Designing a minibinder against a Pseudomonas Sel1 repeat protein

The target is a Sel1 repeat family protein from Pseudomonas, or possibly one domain of it: MSLYTQSQFGPAASALQPYADKGDYRAQLILGMAYLQKDFKDDAKSVHYFKLAADQGDVDAMYFLGRAYLDGKGVPQNTTIGESYLTKASEAGSIAALRELGNRHADFYRESNSSVEALKAIQYYEKAFLLGEGSAALMISSTYGSGSISDKYSAAVWNAVFQLTKTSQKTTDAFQLLPVAQRDKAMMDSYALYSKYSSLKPAKSFLDKVRKYRKPAE

The starting design is a 69-residue minibinder: MKYNFKNFYFPGLTEEEAEEMYERLAKLTKGFSAEQILELTFEKELTANERLILFLILQEKARKEKENK

Folding the sequences together gives this model.
Amino acid sequence: MSLYTQSQFGPAASALQPYADKGDYRAQLILGMAYLQKDFKDDAKSVHYFKLAADQGDVDAMYFLGRAYLDGKGVPQNTTIGESYLTKASEAGSIAALRELGNRHADFYRESNSSVEALKAIQYYEKAFLLGEGSAALMISSTYGSGSISDKYSAAVWNAVFQLTKTSQKTTDAFQLLPVAQRDKAMMDSYALYSKYSSLKPAKSFLDKVRKYRKPAE
Amino acid sequence: MKYNFKNFYFPGLTEEEAEEMYERLAKLTKGFSAEQILELTFEKELTANERLILFLILQEKARKEKENK
């Protein structure tokens, strides 16, 4: 296992290095993420590549750089700088930043019972859901499940939405605690919300290139 | 697949979701050369997690090619 980790990472990193050196932000992002992984961990190199990609506007690199400052990994810990990067990433559409901010507001809600914090958490989770994070629907359901904004109808609807993001999921169990008279509407509300969900499938351009590579020779 | 995804960080994905993504992308790229997989990692509008997964697939492909020399 230990002998495997270092050699396993070297060839792919070596293949990407020339692209990262020439300024390709996607290669820089990939290398930054690679240096976060347990078997290849190098916080200084990770931050180096995330900074290069973030300086070019890469949204995910901003998220990772923000996390590095919050955790003090590869840079001295700085909560103000970390939160600034996290907010910027979330405004630019980072799913990971949106989930992180939603989680932070949900934690405040659990501590304070503040309905304002609960609604902020839900707003961040809804944005993550619309961008393709199916688990965000479960987080919304959980937030409606208790406390000052408790709403059994909304919790059931969003639970069913989460089940719809899973292949072959059965949604009828999501509504069993609702009055029978409400179940048809709850199901329709769940489908309406689910219709706005972005797939986690690879981008069309990726799939088109895969199909091109598999095309019979002409 | 040889990766233990408990040891990997995929922000926003559970371990199960990362494994499913790896299996899906590995199946889609089965039989492709390391060069083809490298080109795919640069496709537009891939998520950061998809790029990392493709990088791990590239690493395994390149490792096997080196090992067989």
């Amino acid at each position: 296992m230990s002998l495997y980790t270092q050699s396993q990472f070297g060839p792919a990193a070596s293949a990407l290095q020339p692209y990262a050196d020439k300024g390709d932000y996607r290669a820089q992002l990939i290398l930054g993420m690679a240096y976060l992984q347990k078997d290849f961990k190098d916080d200084a190199k990770s931050v180096h590549y995330f900074k290069l990609a973030a300086d070019q506007g890469d949204v995910d690199a901003m998220y990772f750089l923000g996390r590095a400052y919050l955790d003090g990994k590869g840079v001295p810990q700085n909560t103000t700088i970390g939160e600034s990067y996290l907010t910027k990433a979330s405004e630019a559409g980072s799913i990971a930043a949106l989930r992180e901010l939603g989680n932070r507001h949900a934690d405040f809600y659990r501590e304070s019972n503040s309905s304002v914090e609960a609604l902020k958490a839900i707003q961040y989770y809804e944005k993550a859901f619309l961008l393709g994070e199916g688990s965000a629907a479960l987080m919304i359901s959980s937030t409606y499940g208790s406390g000052s904004i408790s709403d059994k109808y909304s919790a059931a609807v969003w639970n069913a939405v989460f089940q719809l993001t899973k292949t072959s999921q059965k949604t009828t169990d999501a509504f069993q605690l609702l009055p029978v008279a409400q179940r048809d509407k709850a199901m329709m509300d769940s489908y309406a919300l689910y219709s706005k969900y972005s797939s986690l499938k690879p981008a069309k351009s990726f799939l088109d290139k895969v199909r091109k590579y598999r095309k019979p020779a002409e | 697949m040889k990766y233990n995804f408990k040891n990997f960080y995929f922000p926003g994905l559970t371990e199960e979701e990362a494994e499913e993504m790896y299996e899906r992308l590995a199946k889609l790229t089965k039989g492709f050369s390391a060069e083809q997989i490298l080109e795919l990692t640069f496709e537009k509008e891939l998520t950061a997690n998809e790029r990392l997964i493709l990088f791990l697939i590239l690493q395994e492909k390149a490792r096997k090619e080196k090992e067989n020399k």

Every structure and binding outcome here is predicted by a computer model, not measured.

Problem: In the starting design, binder loop residue N7 rests against target K38, and T41 in helix 2 grazes target I30. What happens with N7D and T41S together?

Solution: The calculation favors the pair, and this design becomes the incumbent, the best so far and the base for the next round. D7 stays against target K38 and adds a salt bridge to it, while S41 still only grazes I30. The new charge pair is the likelier explanation, although neither substitution is tested alone.

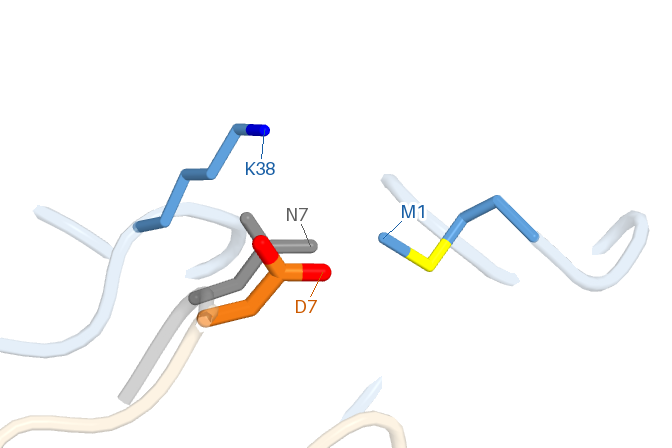
N7D near target M1 and K38, with the old side chain in gray, the new one in orange and target residues in blue. The close-ups each come from a single predicted structure, whose polar contacts are dashed; only those that persist from model to model count as bonds in the text.

Problem: Binder E50, in helix 3, makes only glancing contact with target K201 and P202. How does E50L fare?

Solution: Predicted affinity is lower, so E50 stays. The leucine finds no lasting partner, and binder K30 and K44 lose their backbone hydrogen bonds to target R214 and S205. The glutamate may help position this part of the binder, perhaps through a loose attraction to K201.

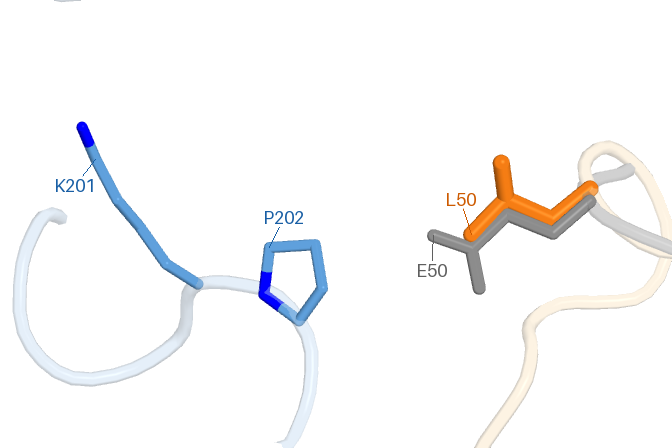
E50L beside target K201 and P202.

Problem: Binder loop residue E43 lies against target F206 and K209, forming a salt bridge with the lysine. Binder R51, in helix 3, touches target I30 and the similarly charged R26. What do E43Y and R51D do?

Solution: The pair is predicted to be severely damaging and is dropped. The model cannot place the binder reliably, so there are no new contacts to read. An aspartate near target R26 looks attractive on charge alone, but it lacks arginine's reach, and tyrosine cannot replace the salt bridge. Either loss could be responsible.

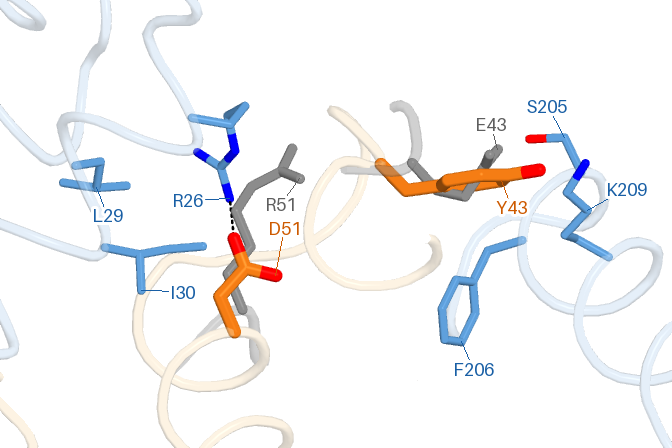
E43Y and R51D with target residues including R26, I30, F206 and K209.

Problem: Binder F42, in helix 2, sits among target L16, Y19, R26 and A27, while L54 in helix 3 leans on target F206. How does the design respond to F42Y with L54Q?

Solution: The modelled interaction gets much weaker, and the incumbent stands. No trustworthy bound arrangement emerges. Both substitutions bring polar groups to largely nonpolar contacts, where they may shed water without finding a hydrogen-bond partner, but their effects cannot be separated.

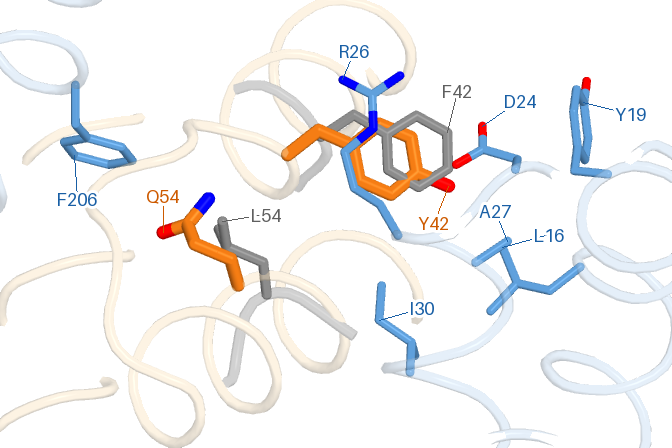
F42Y and L54Q with target residues including L16, Y19, R26 and F206.

Problem: The methyl group of binder A48, in helix 3, meets target M33 and D60. What is the effect of A48F?

Solution: This substitution is strongly disfavored by the calculation, and alanine is kept. The binder's position on the target becomes uncertain. A plausible reading is that the helix approaches too closely here to leave room for an aromatic ring.

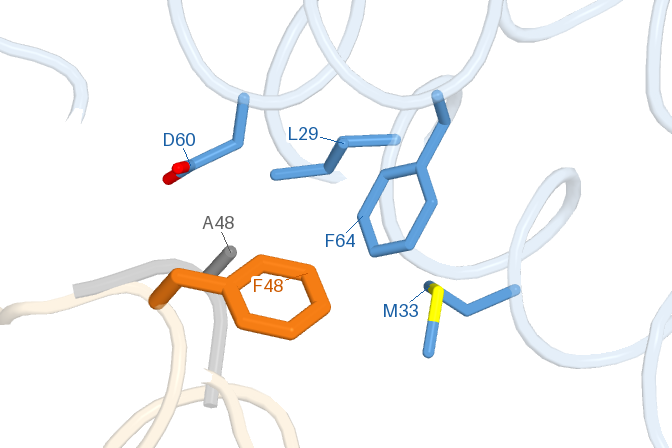
A48F with target L29, M33, D60 and F64.

Problem: Binder Q59, in helix 3, touches target F9, P11 and A12 and hydrogen-bonds to the backbone of A12. Binder E43 has its salt bridge to target K209. What follows from E43M and Q59I?

Solution: The modelled interaction weakens, and neither is adopted. M43 lies against target S205, F206 and K209, and I59 against target Q8, F9 and A12. Contacts also shift elsewhere, including a new salt bridge from binder E20 to target K166. These gains apparently fail to repay the polar bonds lost at both substituted positions.

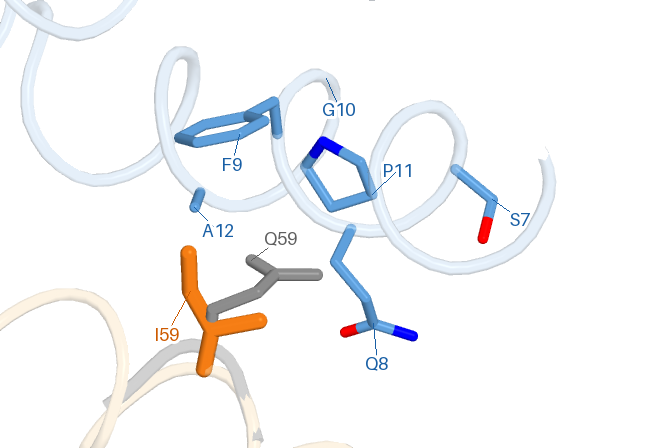
Q59I beside the target stretch from S7 to A12.

Problem: Leucine is close to glutamine in size. With binder Q59 still bonded to the backbone of target A12, what does Q59L do alone?

Solution: Predicted affinity drops, so the incumbent keeps Q59. L59 touches target Q8 and A12 but makes no hydrogen bond, and binder A62 loses contact with target P11. Neither leucine nor isoleucine has a side chain that can bond to a backbone, which suggests that glutamine's amide is what counts here.

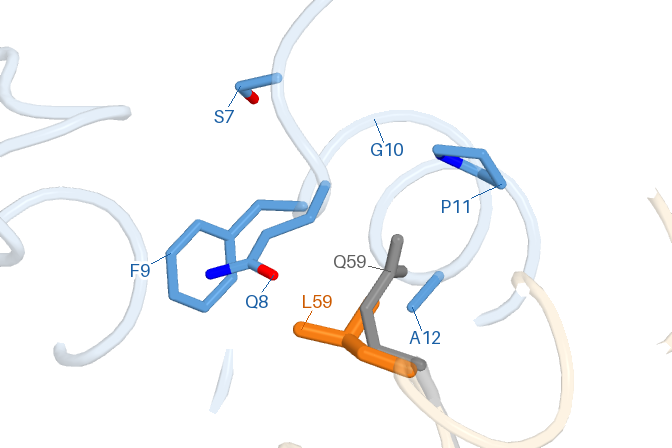
Q59L with target S7, Q8, F9, G10, P11 and A12.

Problem: Binder D7 touches target K38 and pairs with its charge. How does the calculation treat D7I?

Solution: It is disfavored, and D7 remains. The resulting complex is too uncertain for its contacts to be interpreted. Isoleucine cannot form a salt bridge, however, so the result fits the idea that an acid suits K38 better than either asparagine or a hydrocarbon.

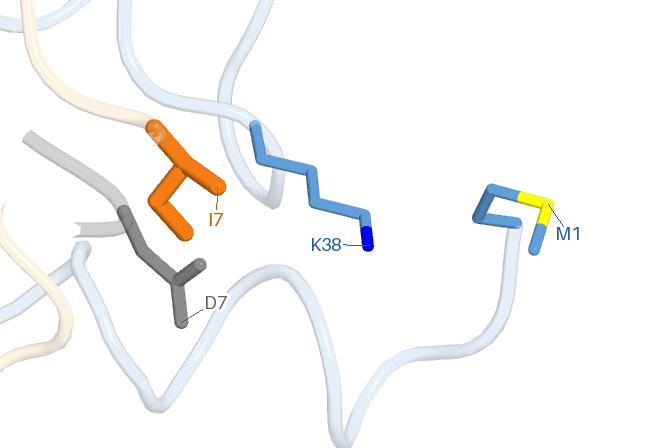
D7I near target M1 and K38.

Problem: Binder L38, in helix 2, contacts target L16 and Y19. Binder F55, in helix 3, nestles among target F9, A12, A13, L16, I30 and A34. What comes of L38G with F55Y?

Solution: Predicted affinity is far lower, and both are discarded. The model settles on no dependable placement. Glycine removes a side chain and tends to destabilize helices, while tyrosine brings a hydroxyl into a nonpolar pocket. Either or both may be at fault.

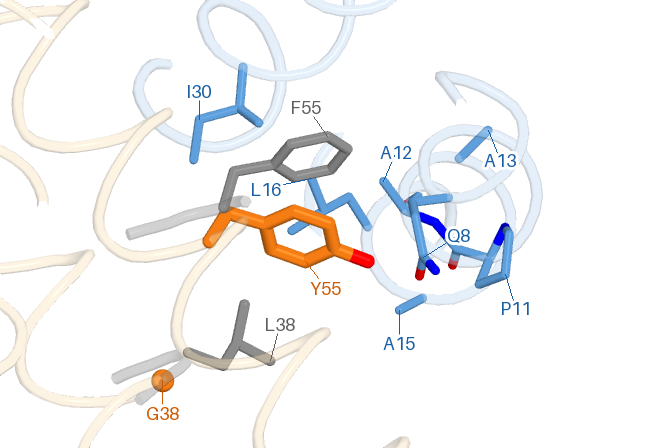
F55Y and L38G with target residues including A12, A13, L16 and I30.

Problem: In the loop before helix 3, binder K44 makes a backbone hydrogen bond to target S205, and binder T47 has no consistent partner. What happens with K44Y and T47Y?

Solution: The calculation strongly disfavors the pair, leaving the incumbent unchanged. The binder cannot be docked with confidence, and the old contacts do not explain so large a loss. Two bulky rings might disturb the loop's shape, but that is conjecture.

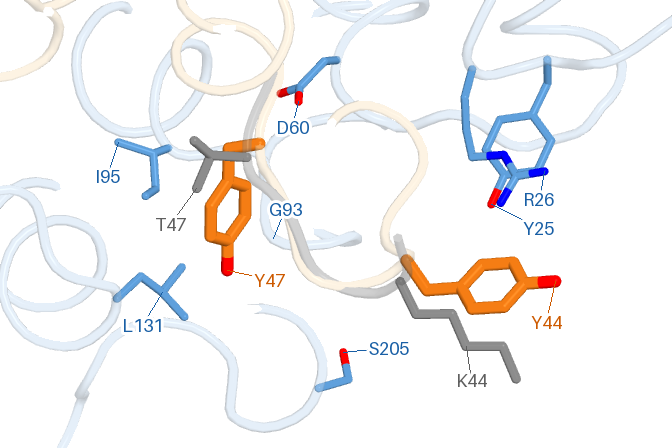
T47Y and K44Y with target residues including Y25, R26, D60 and S205.

Problem: Binder E35, in helix 2, makes no sustained contact with the target, while L52 in helix 3 touches target M33. What do E35Q and L52M bring?

Solution: They are predicted to be advantageous, and both enter the incumbent. M52 keeps the contact with target M33 and extends to A34 and Q37, while Q35 brushes target Y19. Methionine's longer, flexible chain may follow this surface better than branched leucine, though removing the charge at binder position 35 could also contribute.

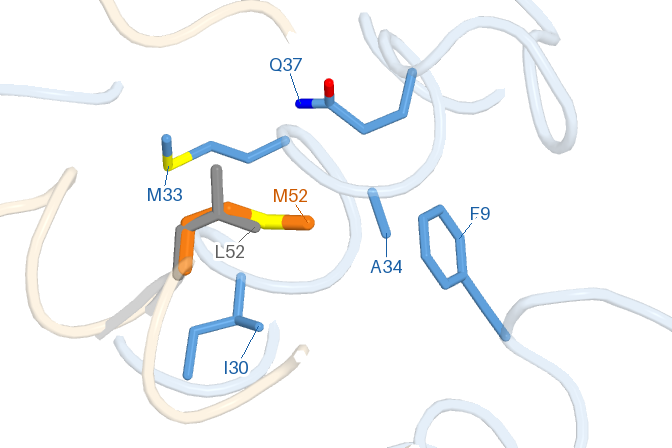
L52M among target F9, I30, M33, A34 and Q37.

Problem: Binder M52 now spans target M33, A34 and Q37, and binder loop residue K30 makes a backbone hydrogen bond to target R214. How do K30D and M52Y compare?

Solution: The modelled interaction is far weaker, so K30 and M52 stay. Y52 touches the same target residues and D30 keeps the backbone bond, so these contacts say little about why. Binder F8 and F55 do lose touch with target F9. A rigid ring may fit poorly where methionine can bend, but the charge reversal is also a suspect.

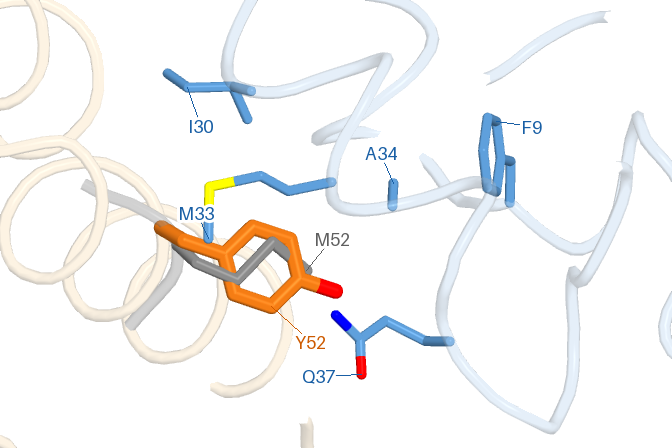
M52Y among target F9, I30, M33, A34 and Q37.

Problem: In the incumbent, binder F42 contacts target L16, Y19, R26, A27 and I30, with a backbone hydrogen bond to R26. What is the result of F42L?

Solution: Predicted affinity is higher, and L42 is carried forward. It keeps target Y19, R26, A27 and the backbone bond but no longer reaches L16 or I30, while binder L38 gains target A15. The smaller side chain may let helix 2 settle more comfortably. Touching more residues does not necessarily mean fitting better.

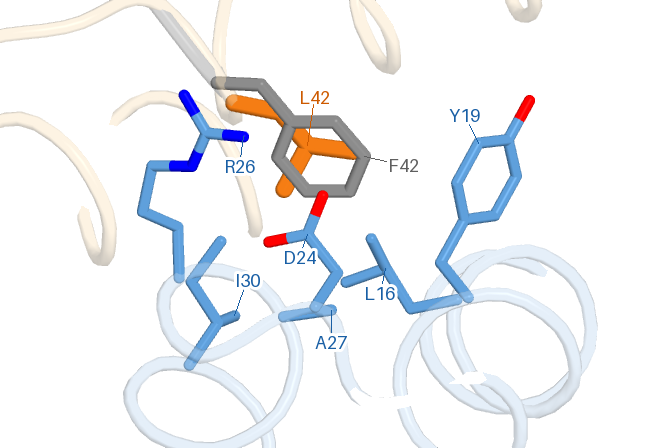
F42L with target L16, Y19, D24, R26, A27 and I30.

Problem: Binder L38 now lies across target A15, L16 and Y19. What happens when L38A shortens it?

Solution: The substitution is predicted to be tolerated, with about the same result as the incumbent, which keeps L38. A38 only skims target A15 and L16, but binder L58 picks up contacts with both and may compensate. This hints that the earlier L38G and F55Y loss came from something other than missing leucine bulk, although the surrounding design has since changed.

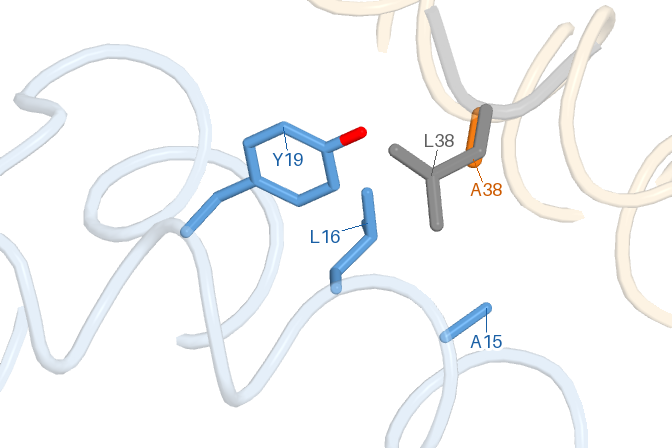
L38A beside target A15, L16 and Y19.

Problem: Binder E43 still touches target F206 and pairs with K209, and binder A48 still meets target M33 and D60. Where do E43W and A48I lead?

Solution: The combination is disfavored by the calculation and set aside. W43 contacts target K209 and K212 but gives up F206 and the salt bridge. I48 adds target L29, while binder Y9 and P11 lose target L36 and Y63, respectively. Extra bulk at binder position 48 may nudge the interface apart, in line with A48F, but the lost charge pair could matter as much.

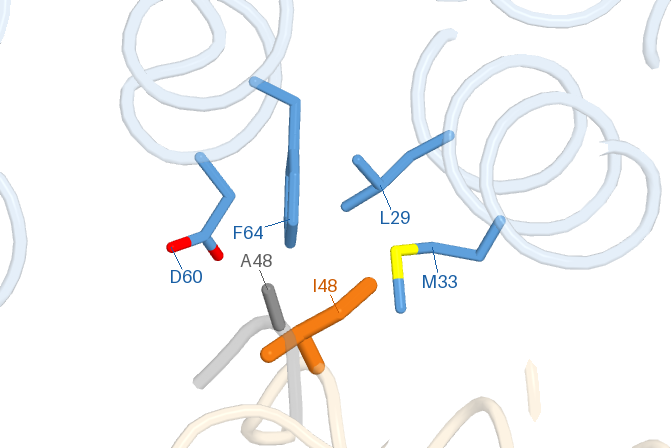
A48I with target L29, M33, D60 and F64.

Problem: Binder loop residue F8 rests on target Q37, and binder F55 sits among target A12, A13, L16, I30 and A34. What do F8I and F55Q do together?

Solution: Predicted affinity falls sharply, and the incumbent holds. I8 makes only faint contact with target F9 and Q37, and Q55 retains just target A12 and I30. A smaller, polar side chain probably leaves the nonpolar pocket poorly filled, though the share due to F8I is unknown.

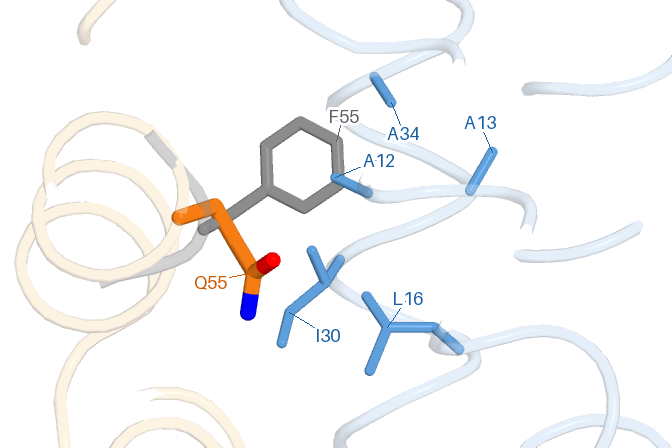
F55Q among target A12, A13, L16, I30 and A34.

The best design overall carries N7D, E35Q, T41S, F42L and L52M. Its predicted binding is far stronger than that of the starting design, and its interface is modelled with confidence. In this final structure, binder Q35 forms a hydrogen bond to target Y19.

Its sequence is: MKYNFKDFYFPGLTEEEAEEMYERLAKLTKGFSAQQILELSLEKELTANERMILFLILQEKARKEKENK

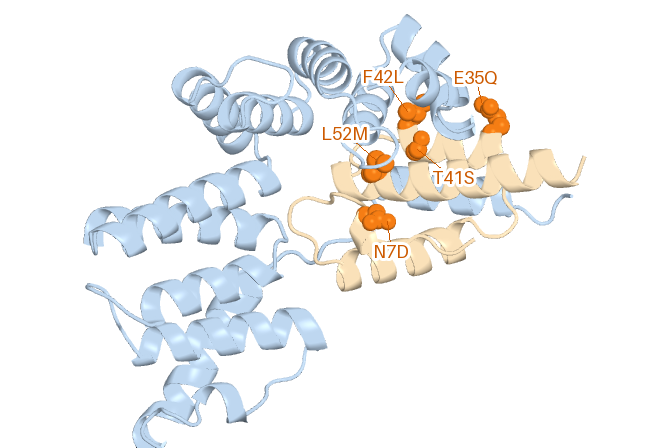
The whole final complex, with the target in pale blue, the binder in pale orange and the side chains that differ from the start as orange spheres.

Against this target, the predictions favor nonpolar side chains of the appropriate size on the helical surface running from target A12 to A34. That means phenylalanine at binder position 55, leucine over phenylalanine at 42, a small alanine at 48 and probably a flexible methionine at 52. The evidence at 42 and 48 comes from single substitutions, while that at 52 and 55 rests on pairs. Binder position 38 accepts either leucine or alanine. On a second patch, binder L25, F32, L40, L46 and L54 cover target F206, V210 and Y213, and elsewhere binder Y9 and P11 meet target Y63 and F64, although these contacts go largely untested.

Around that packing, the predictions favor specific polar partners: an acid at binder position 7 for target K38, glutamine at 59 for the backbone of target A12, and probably glutamate at 43 for target K209. They also prefer glutamate to leucine at binder position 50, despite its slight contact. They argue against trading these polar groups for hydrophobic ones, against a bulky residue at 48 and, more tentatively, against polar groups at 42, 54 and 55 or aromatic rings at 44, 47 and 52.